Mutations in a minibinder designed against a phosphoribosyltransferase domain-containing protein

The target is a phosphoribosyltransferase domain-containing protein from Candidatus Paceibacterota.

Target sequence: MLPKKFTLSDDSSMTVWSMLEFDERVRTLIHRLKYQGMYETAPLLADLLYFASYIPPVDMIVPIPLHRSRKKARGYNQSELIAMRLAHHLQIPVIPAVLRVVASAQQAKTSSRDERLHNLAGHFVLAPEYQASLQGKHILLLDDVLTTGATLTACAEVLQRAAPKEISGLTVAH

Starting binder sequence: MARKLSREELRKKAGGSADDVSEFFRNEREEYREVERASGGRRSDEVREFYEISRSNAIELFLFYLEELAERRR

Here is the predicted structure of the unmutated complex.
Amino acid sequence: MLPKKFTLSDDSSMTVWSMLEFDERVRTLIHRLKYQGMYETAPLLADLLYFASYIPPVDMIVPIPLHRSRKKARGYNQSELIAMRLAHHLQIPVIPAVLRVVASAQQAKTSSRDERLHNLAGHFVLAPEYQASLQGKHILLLDDVLTTGATLTACAEVLQRAAPKEISGLTVAH
Amino acid sequence: MARKLSREELRKKAGGSADDVSEFFRNEREEYREVERASGGRRSDEVREFYEISRSNAIELFLFYLEELAERRR
Repeated sequence: MLPKKFTLSDDSSMTVWSMLEFDERVRTLIHRLKYQGMYETAPLLADLLYFASYIPPVDMIVPIPLHRSRKKARGYNQSELIAMRLAHHLQIPVIPAVLRVVASAQQAKTSSRDERLHNLAGHFVLAPEYQASLQGKHILLLDDVLTTGATLTACAEVLQRAAPKEISGLTVAH
Repeated sequence: MARKLSREELRKKAGGSADDVSEFFRNEREEYREVERASGGRRSDEVREFYEISRSNAIELFLFYLEELAERRR
């Protein structure tokens, strides 16, 4: 597994490890099961991540907050379910430190495609009750099935405001 | 020494429960840790090959399990 590096706004870097490379077989399985089916397998996926992935030494796991539309449809965050089980294996806490700010439907309708991509960075905020607990810590930022890098980077930028020691990423697939 | 599981072996294990599959993952990790410990922490080609085979077995078993789950949902 080859990690990817992302440069953050303060010129520090975030290394992201992924367990799977997407190929035709993996894509087909995900399509057939629909995302709801994947959620039922969240504990097993966490176990596989624990066994089959490199996980750097970290102090906590921060799950990516669920996209607005999926939160309404599901009522829960898949990345959080995976993080809770993985954190149990690693004996570290899960810290839901990043919150997704819901953009108004009116803003989404009037925005250009480029403006929507730009606005992704403004869609996340630091949960203020966790800010002190992040300082000086090595954070594992966890995404579930797919990552665009843009979401991970936007969340890492938010976490940087709490002055962590290091931020690493872990995804199921890239 | 880990060996690559056959498709028949993988399918048999994927027919178990999620807990059975999870126990397989745990056992593979424990075997890898034992091999790594026995090598004194050295990352020789033999230890690396063991890790890759064990990882491949676990991933393939997971994918077979997902296929079985998808069939039950049709």

All structures described here, and all gains, losses and neutral effects, are computed estimates rather than measurements.

Variant 1. Y32R/R74Q changes binder Y32, in helix 2, which has no steady contact with the target, and the binder's terminal R74, which lies near the like charge of target R32. Our model suggests that the pair enhances recognition of the target, and it becomes the running best. The new arginine lies against target F51 and hydrogen-bonds to its backbone, while Q74 only grazes target R32. The added bond, relief of charge repulsion or both may be responsible.

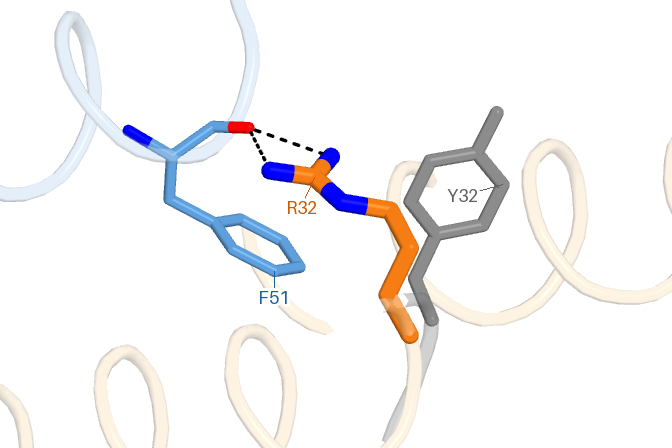
Y32R beside target F51, with the old side chain in gray, the new one in orange and target residues in blue. Dashes in these pictures mark polar contacts in a single prediction; the text follows the consensus of the predictions, so the two can differ.

Variant 2. V21F/S22R/L69N alters binder V21 and S22 in helix 2, which respectively pack against target L44 and hydrogen-bond to target D47, and L69 in helix 3, which rests on target L33. It would seem that these mutations leave predicted affinity much lower, and they are dropped. F21 still meets target L44, and R22 forms a salt bridge with target D47 but approaches target R85. N69 makes no steady contact. Repulsion between the arginines and lost hydrophobic packing are both plausible costs.

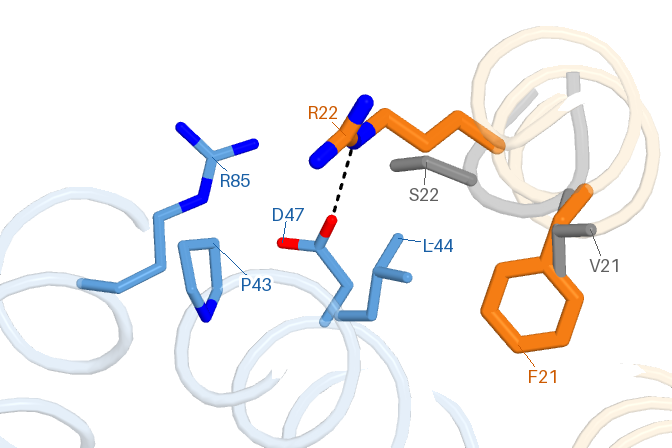
S22R and V21F with target P43, L44, D47 and R85.

Variant 3. F62L/R73A replaces two helix 3 residues: F62, which sits on target L44, L45 and L48, and R73, which forms a salt bridge with target E40. In the prediction, this variant engages the target far less strongly than the running best does, and it is set aside. L62 reaches only target L44 and L48, and A73 touches target Q36 in place of the salt bridge. Either the altered fit among the leucines or the missing charge pair could matter.

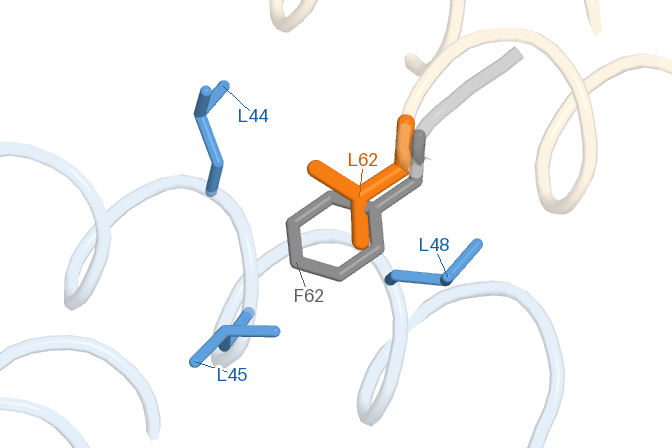
F62L with target L44, L45 and L48.

Variant 4. R55W/R73E removes the same salt bridge and changes binder R55, in helix 3, which hydrogen-bonds to the backbone of target M19 and A52 and packs against the latter. Our model suggests that the pair greatly hinders recognition, so neither mutation is kept. W55 contacts both target residues without bonding to them, and E73 merely brushes target Q36. The loss of polar anchors at both ends of the helix is a likely explanation.

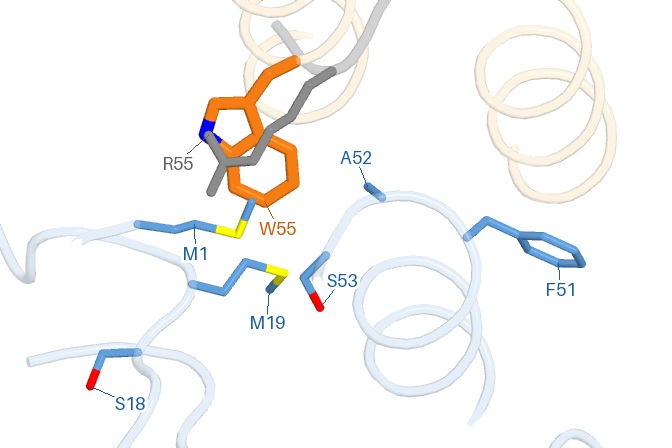
R55W with target M1, S18, M19, F51, A52 and S53.

Variant 5. S54E adds a negative charge in helix 3, where the serine only skims target F51. Predicted affinity would seem to stay about where it was, and the serine is retained. E54 has no steady contact, which suggests that this position is peripheral to the interface.

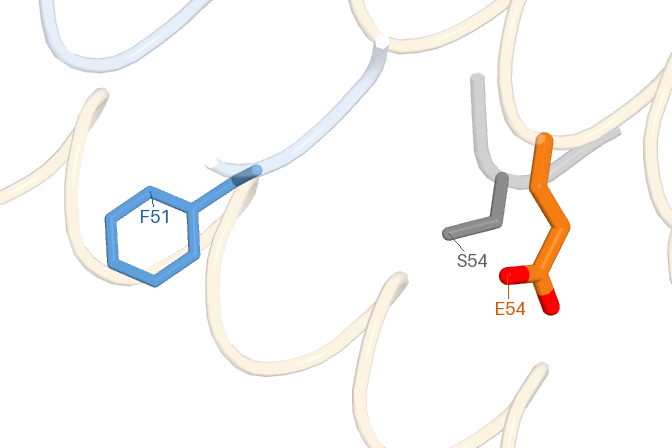
S54E near target F51.

Variant 6. S22A removes the binder hydroxyl that hydrogen-bonds to target D47. The variant is computed to engage the target about as strongly as the running best, which stays unchanged. A22 makes only glancing contact with target L44 and D47. The bond apparently contributes little, perhaps because water can satisfy the same groups.

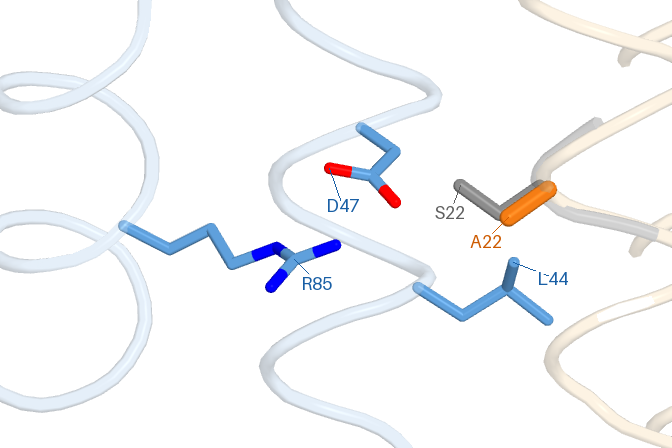
S22A with target L44, D47 and R85.

Variant 7. F25H/R29I changes two helix 2 residues. Binder F25 covers target L44, D47 and L48, while binder R29 lies against target Y50 and F51 and hydrogen-bonds to both the side chain and backbone of that tyrosine. Our model suggests that the pair severely hinders recognition, and it is discarded. H25 retains only target L48. I29 keeps the aromatic contacts but cannot form the bonds, although binder R33 now bonds to target Y50. Thinner hydrophobic cover and the lost bonds may both contribute.

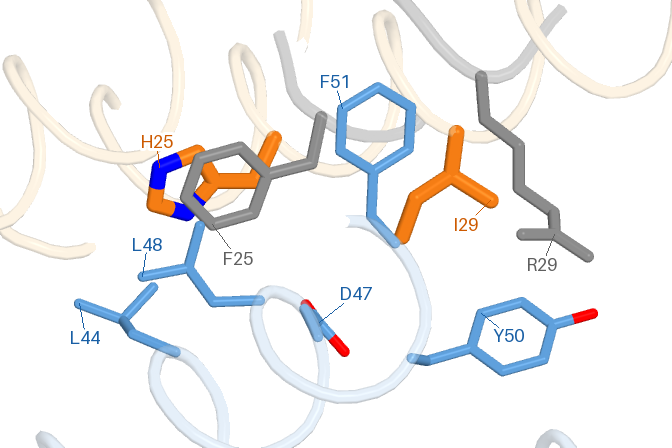
F25H and R29I with target L44, D47, L48, Y50 and F51.

Variant 8. I59M replaces a helix 3 isoleucine that packs against target L20. It would seem that this mutation alone leaves predicted affinity much lower, so the isoleucine stays. M59 also meets target L20, and the contacts do not explain the drop. A compact, branched side chain may fit here better than a long, flexible one.

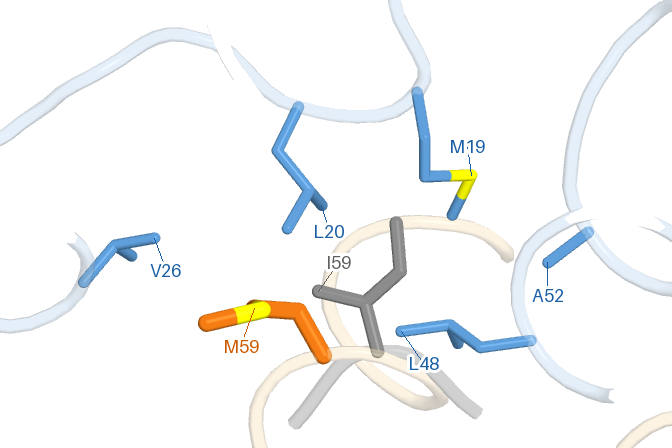
I59M with target M19, L20, V26, L48 and A52.

Variant 9. Y65L/L66Q alters neighbors in helix 3, where Y65 rests on target L44 and L66 lies among target L29, L33 and T41. The variant is predicted to engage the target far less strongly than the running best and is not carried forward. The model cannot place it reliably, so its contacts are unknown. Burying a polar amide among leucines would probably be costly, but the loss of the tyrosine ring may matter too.

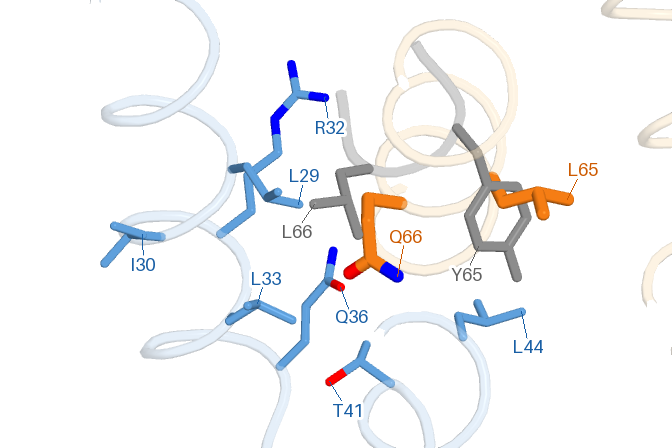
L66Q and Y65L with target L29, I30, R32, L33, Q36, T41 and L44.

Variant 10. F25P/E67P replaces binder F25, on target L44, D47 and L48, and binder E67, which forms a salt bridge with target R25 and touches target L29. Our model suggests that the pair greatly hinders recognition, and it is dropped. No dependable binding arrangement emerges. Proline lacks the backbone hydrogen that a helix needs, so these mutations probably distort helices 2 and 3 as well as removing contacts.

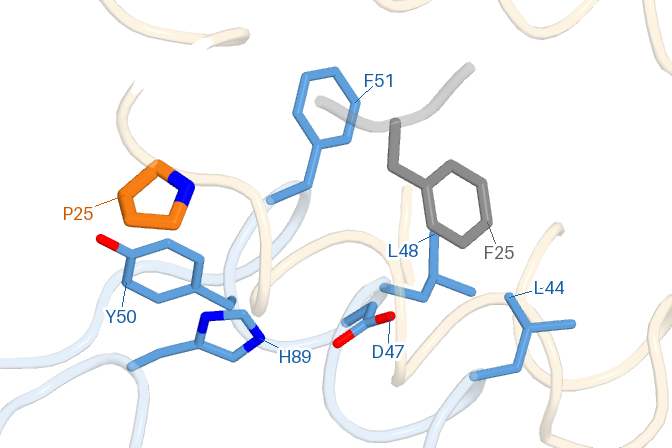
F25P, with the variant laid onto the earlier design's pose, beside target L44, D47, L48, Y50, F51 and H89.

Variant 11. E60V/L63Y changes two helix 3 residues that meet target R25, E60 through a salt bridge and L63 through packing. Predicted affinity would seem to end up lower, and the running best stands. V60 has no steady contact, and Y63 lies against target V26 instead. Neither now engages the target arginine, which may account for the decline.

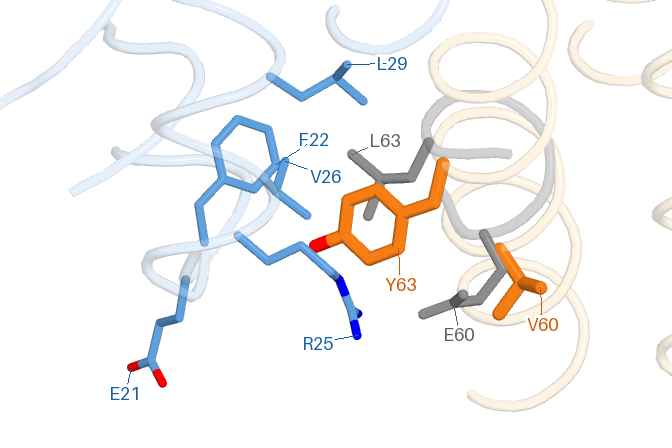
L63Y and E60V with target E21, F22, R25, V26 and L29.

Variant 12. F62I changes only the binder phenylalanine that sits on target L44, L45 and L48. The variant is computed to engage the target about as strongly as the running best, and F62 is retained. I62 packs against target L29 and L44, and binder S56 gains a hydrogen bond to target R25. A smaller hydrophobic residue can apparently be accommodated through rearranged contacts, so reduced size at this position is unlikely to explain variant 3 by itself.

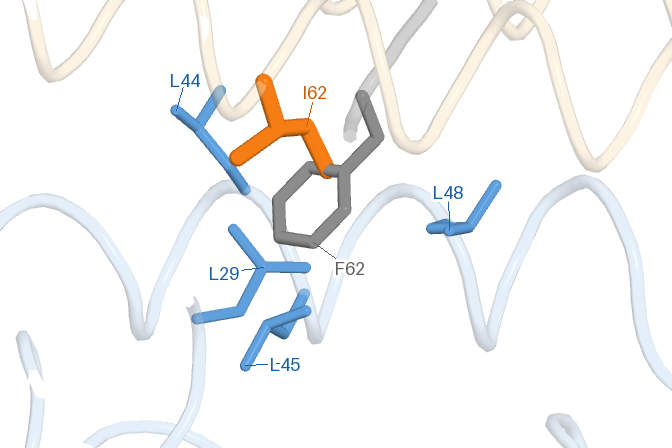
F62I with target L29, L44, L45 and L48.

Variant 13. A58D places a carboxylate in helix 3, where the alanine packs against target F51. Our model suggests that A58D enhances recognition, and it joins the running best. D58 touches target A52, which binder R55 no longer packs against, while binder L63 gains contact with target V26 and binder R73 with target M38. The aspartate forms no salt bridge with the target, and its own contacts do not explain the gain. A small shift in how the helix sits is one possibility.

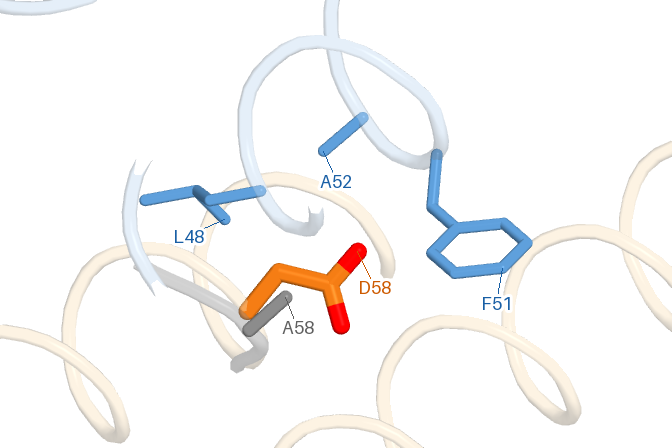
A58D with target L48, F51 and A52.

Variant 14. S22T/L69W/A70L alters binder S22, which touches and hydrogen-bonds to target D47, and two residues late in helix 3. Of these, L69 rests on target L33 and M38, and A70 scarcely reaches target R32 and L33. It would seem that the mutations leave predicted affinity higher, and all three are carried forward. T22 keeps the bond and adds contact with target F51, W69 spreads over target G37, E40 and T41, and L70 packs against target R32 and L33. The larger side chains probably bury more surface, though their separate contributions are unknown.

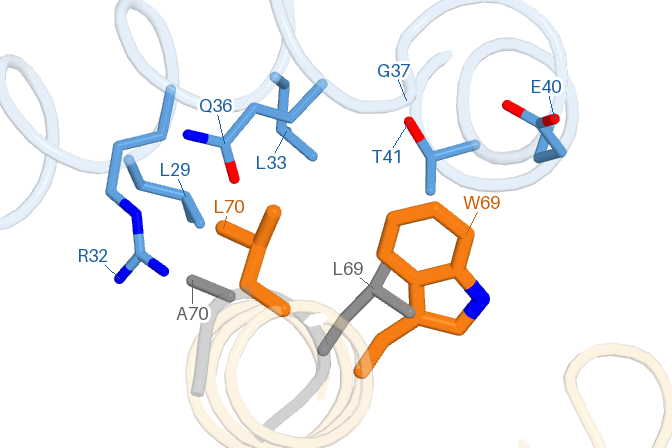
L69W and A70L with target L29, R32, L33, Q36, G37, E40 and T41.

Variant 15. D58K/L63W/L70D changes three helix 3 residues: D58 on target A52, L63 on target R25 and V26, and L70 on target R32 and L33. The variant is predicted to engage the target less strongly than the running best and is set aside. K58 meets target F51, W63 additionally reaches target L29, and D70 trades its packing for a salt bridge with target R32. Meanwhile, binder R29 and R32 lose their hydrogen bonds to the backbone of target Y50 and F51. The new contacts may not make up for these losses.

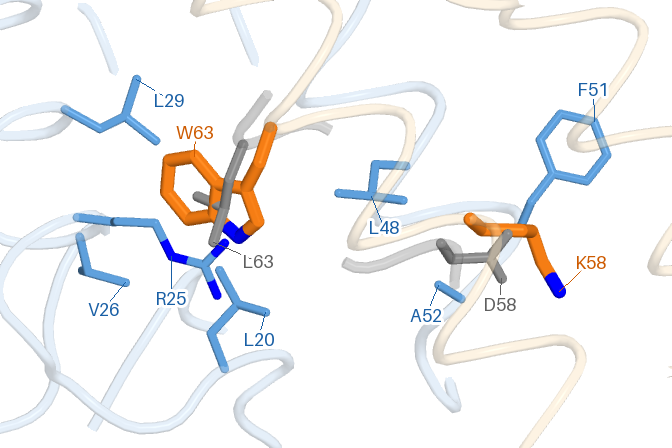
L63W and D58K with target L20, R25, V26, L29, L48, F51 and A52.

Variant 16. L66Y/L70V/Q74N replaces binder L66, now lying among target L29, T41 and L44, along with L70, on target R32 and L33, and Q74, which grazes target R32. Our model suggests that the combination severely hinders recognition, and it is discarded. The position of the binder is too uncertain to assign contacts. Tyrosine may be too bulky at position 66, and valine is shorter and less suited to a helix than leucine, but no mutation can be singled out.

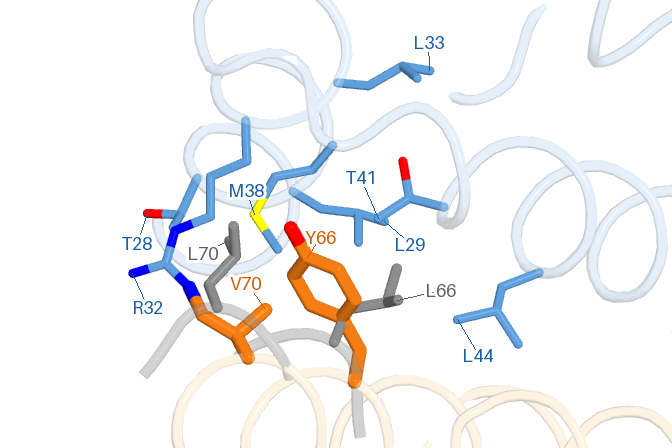
L66Y and L70V with target T28, L29, R32, L33, M38, T41 and L44.

Variant 17. F62W enlarges the binder ring that now contacts target L20, L44, L45 and L48. It would seem that F62W leaves predicted affinity much lower, and the phenylalanine stays. W62 loses target L20 and L45 and reaches target D47, while binder V21 and T22 lose their contacts with target L44 and D47, respectively. Since isoleucine is tolerated here, the indole is probably too large for the site and displaces helix 2.

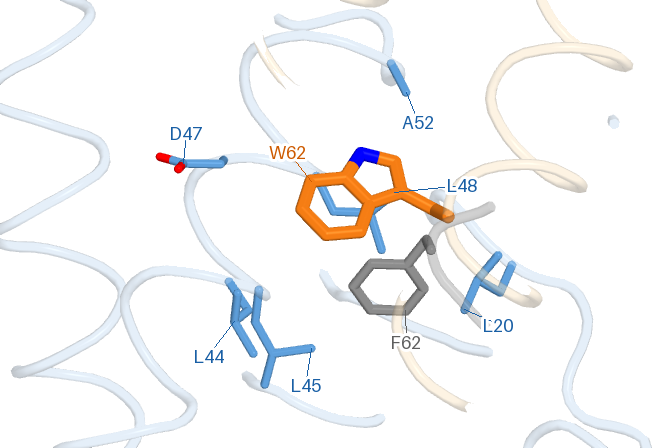
F62W with target L20, L44, L45, D47, L48 and A52.

The best design overall is variant 14, which carries S22T/Y32R/A58D/L69W/A70L/R74Q. It is predicted to bind far better than the starting design, with a confidently modelled interface.

Final binder sequence: MARKLSREELRKKAGGSADDVTEFFRNEREERREVERASGGRRSDEVREFYEISRSNDIELFLFYLEEWLERRQ

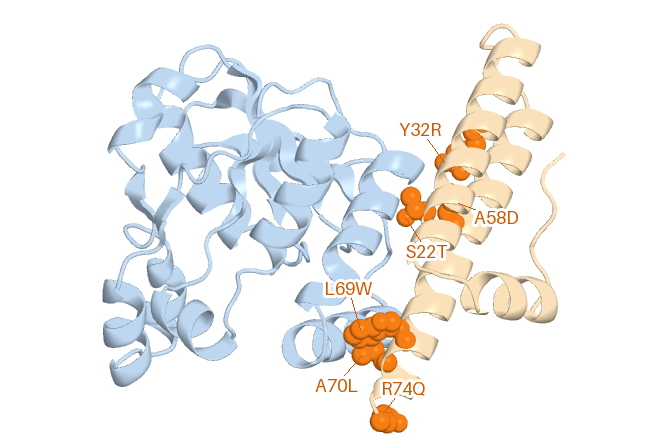
The final complex, with the target in pale blue, the binder in pale orange and side chains that differ from the start as orange spheres.

Against this target, the predictions favor a closely fitted hydrophobic core. Binder V21, F25, F62, Y65 and L66 converge on target L44, with F25 and F62 also covering target L48 and binder I59 meeting target L20. Position 62 accepts phenylalanine or isoleucine, and position 59 prefers isoleucine to methionine. The best design extends this surface with W69 and L70 over target R32 to T41.

Around the core, the predictions favor arginines at binder positions 29, 32 and 55, which bond to the backbone of target Y50, F51 and M19, and glutamates at 60 and 67, facing target R25. These preferences are less certain because they come from combined mutations. Aspartate is favored over alanine at 58, while position 54 tolerates glutamate and position 22 suits small side chains. The clearest mutations to avoid are F62W and I59M. The combined variants also argue against helix prolines, polar replacements in the core, aromatic residues at 63 or 66, and positive charges near target R32 or R85.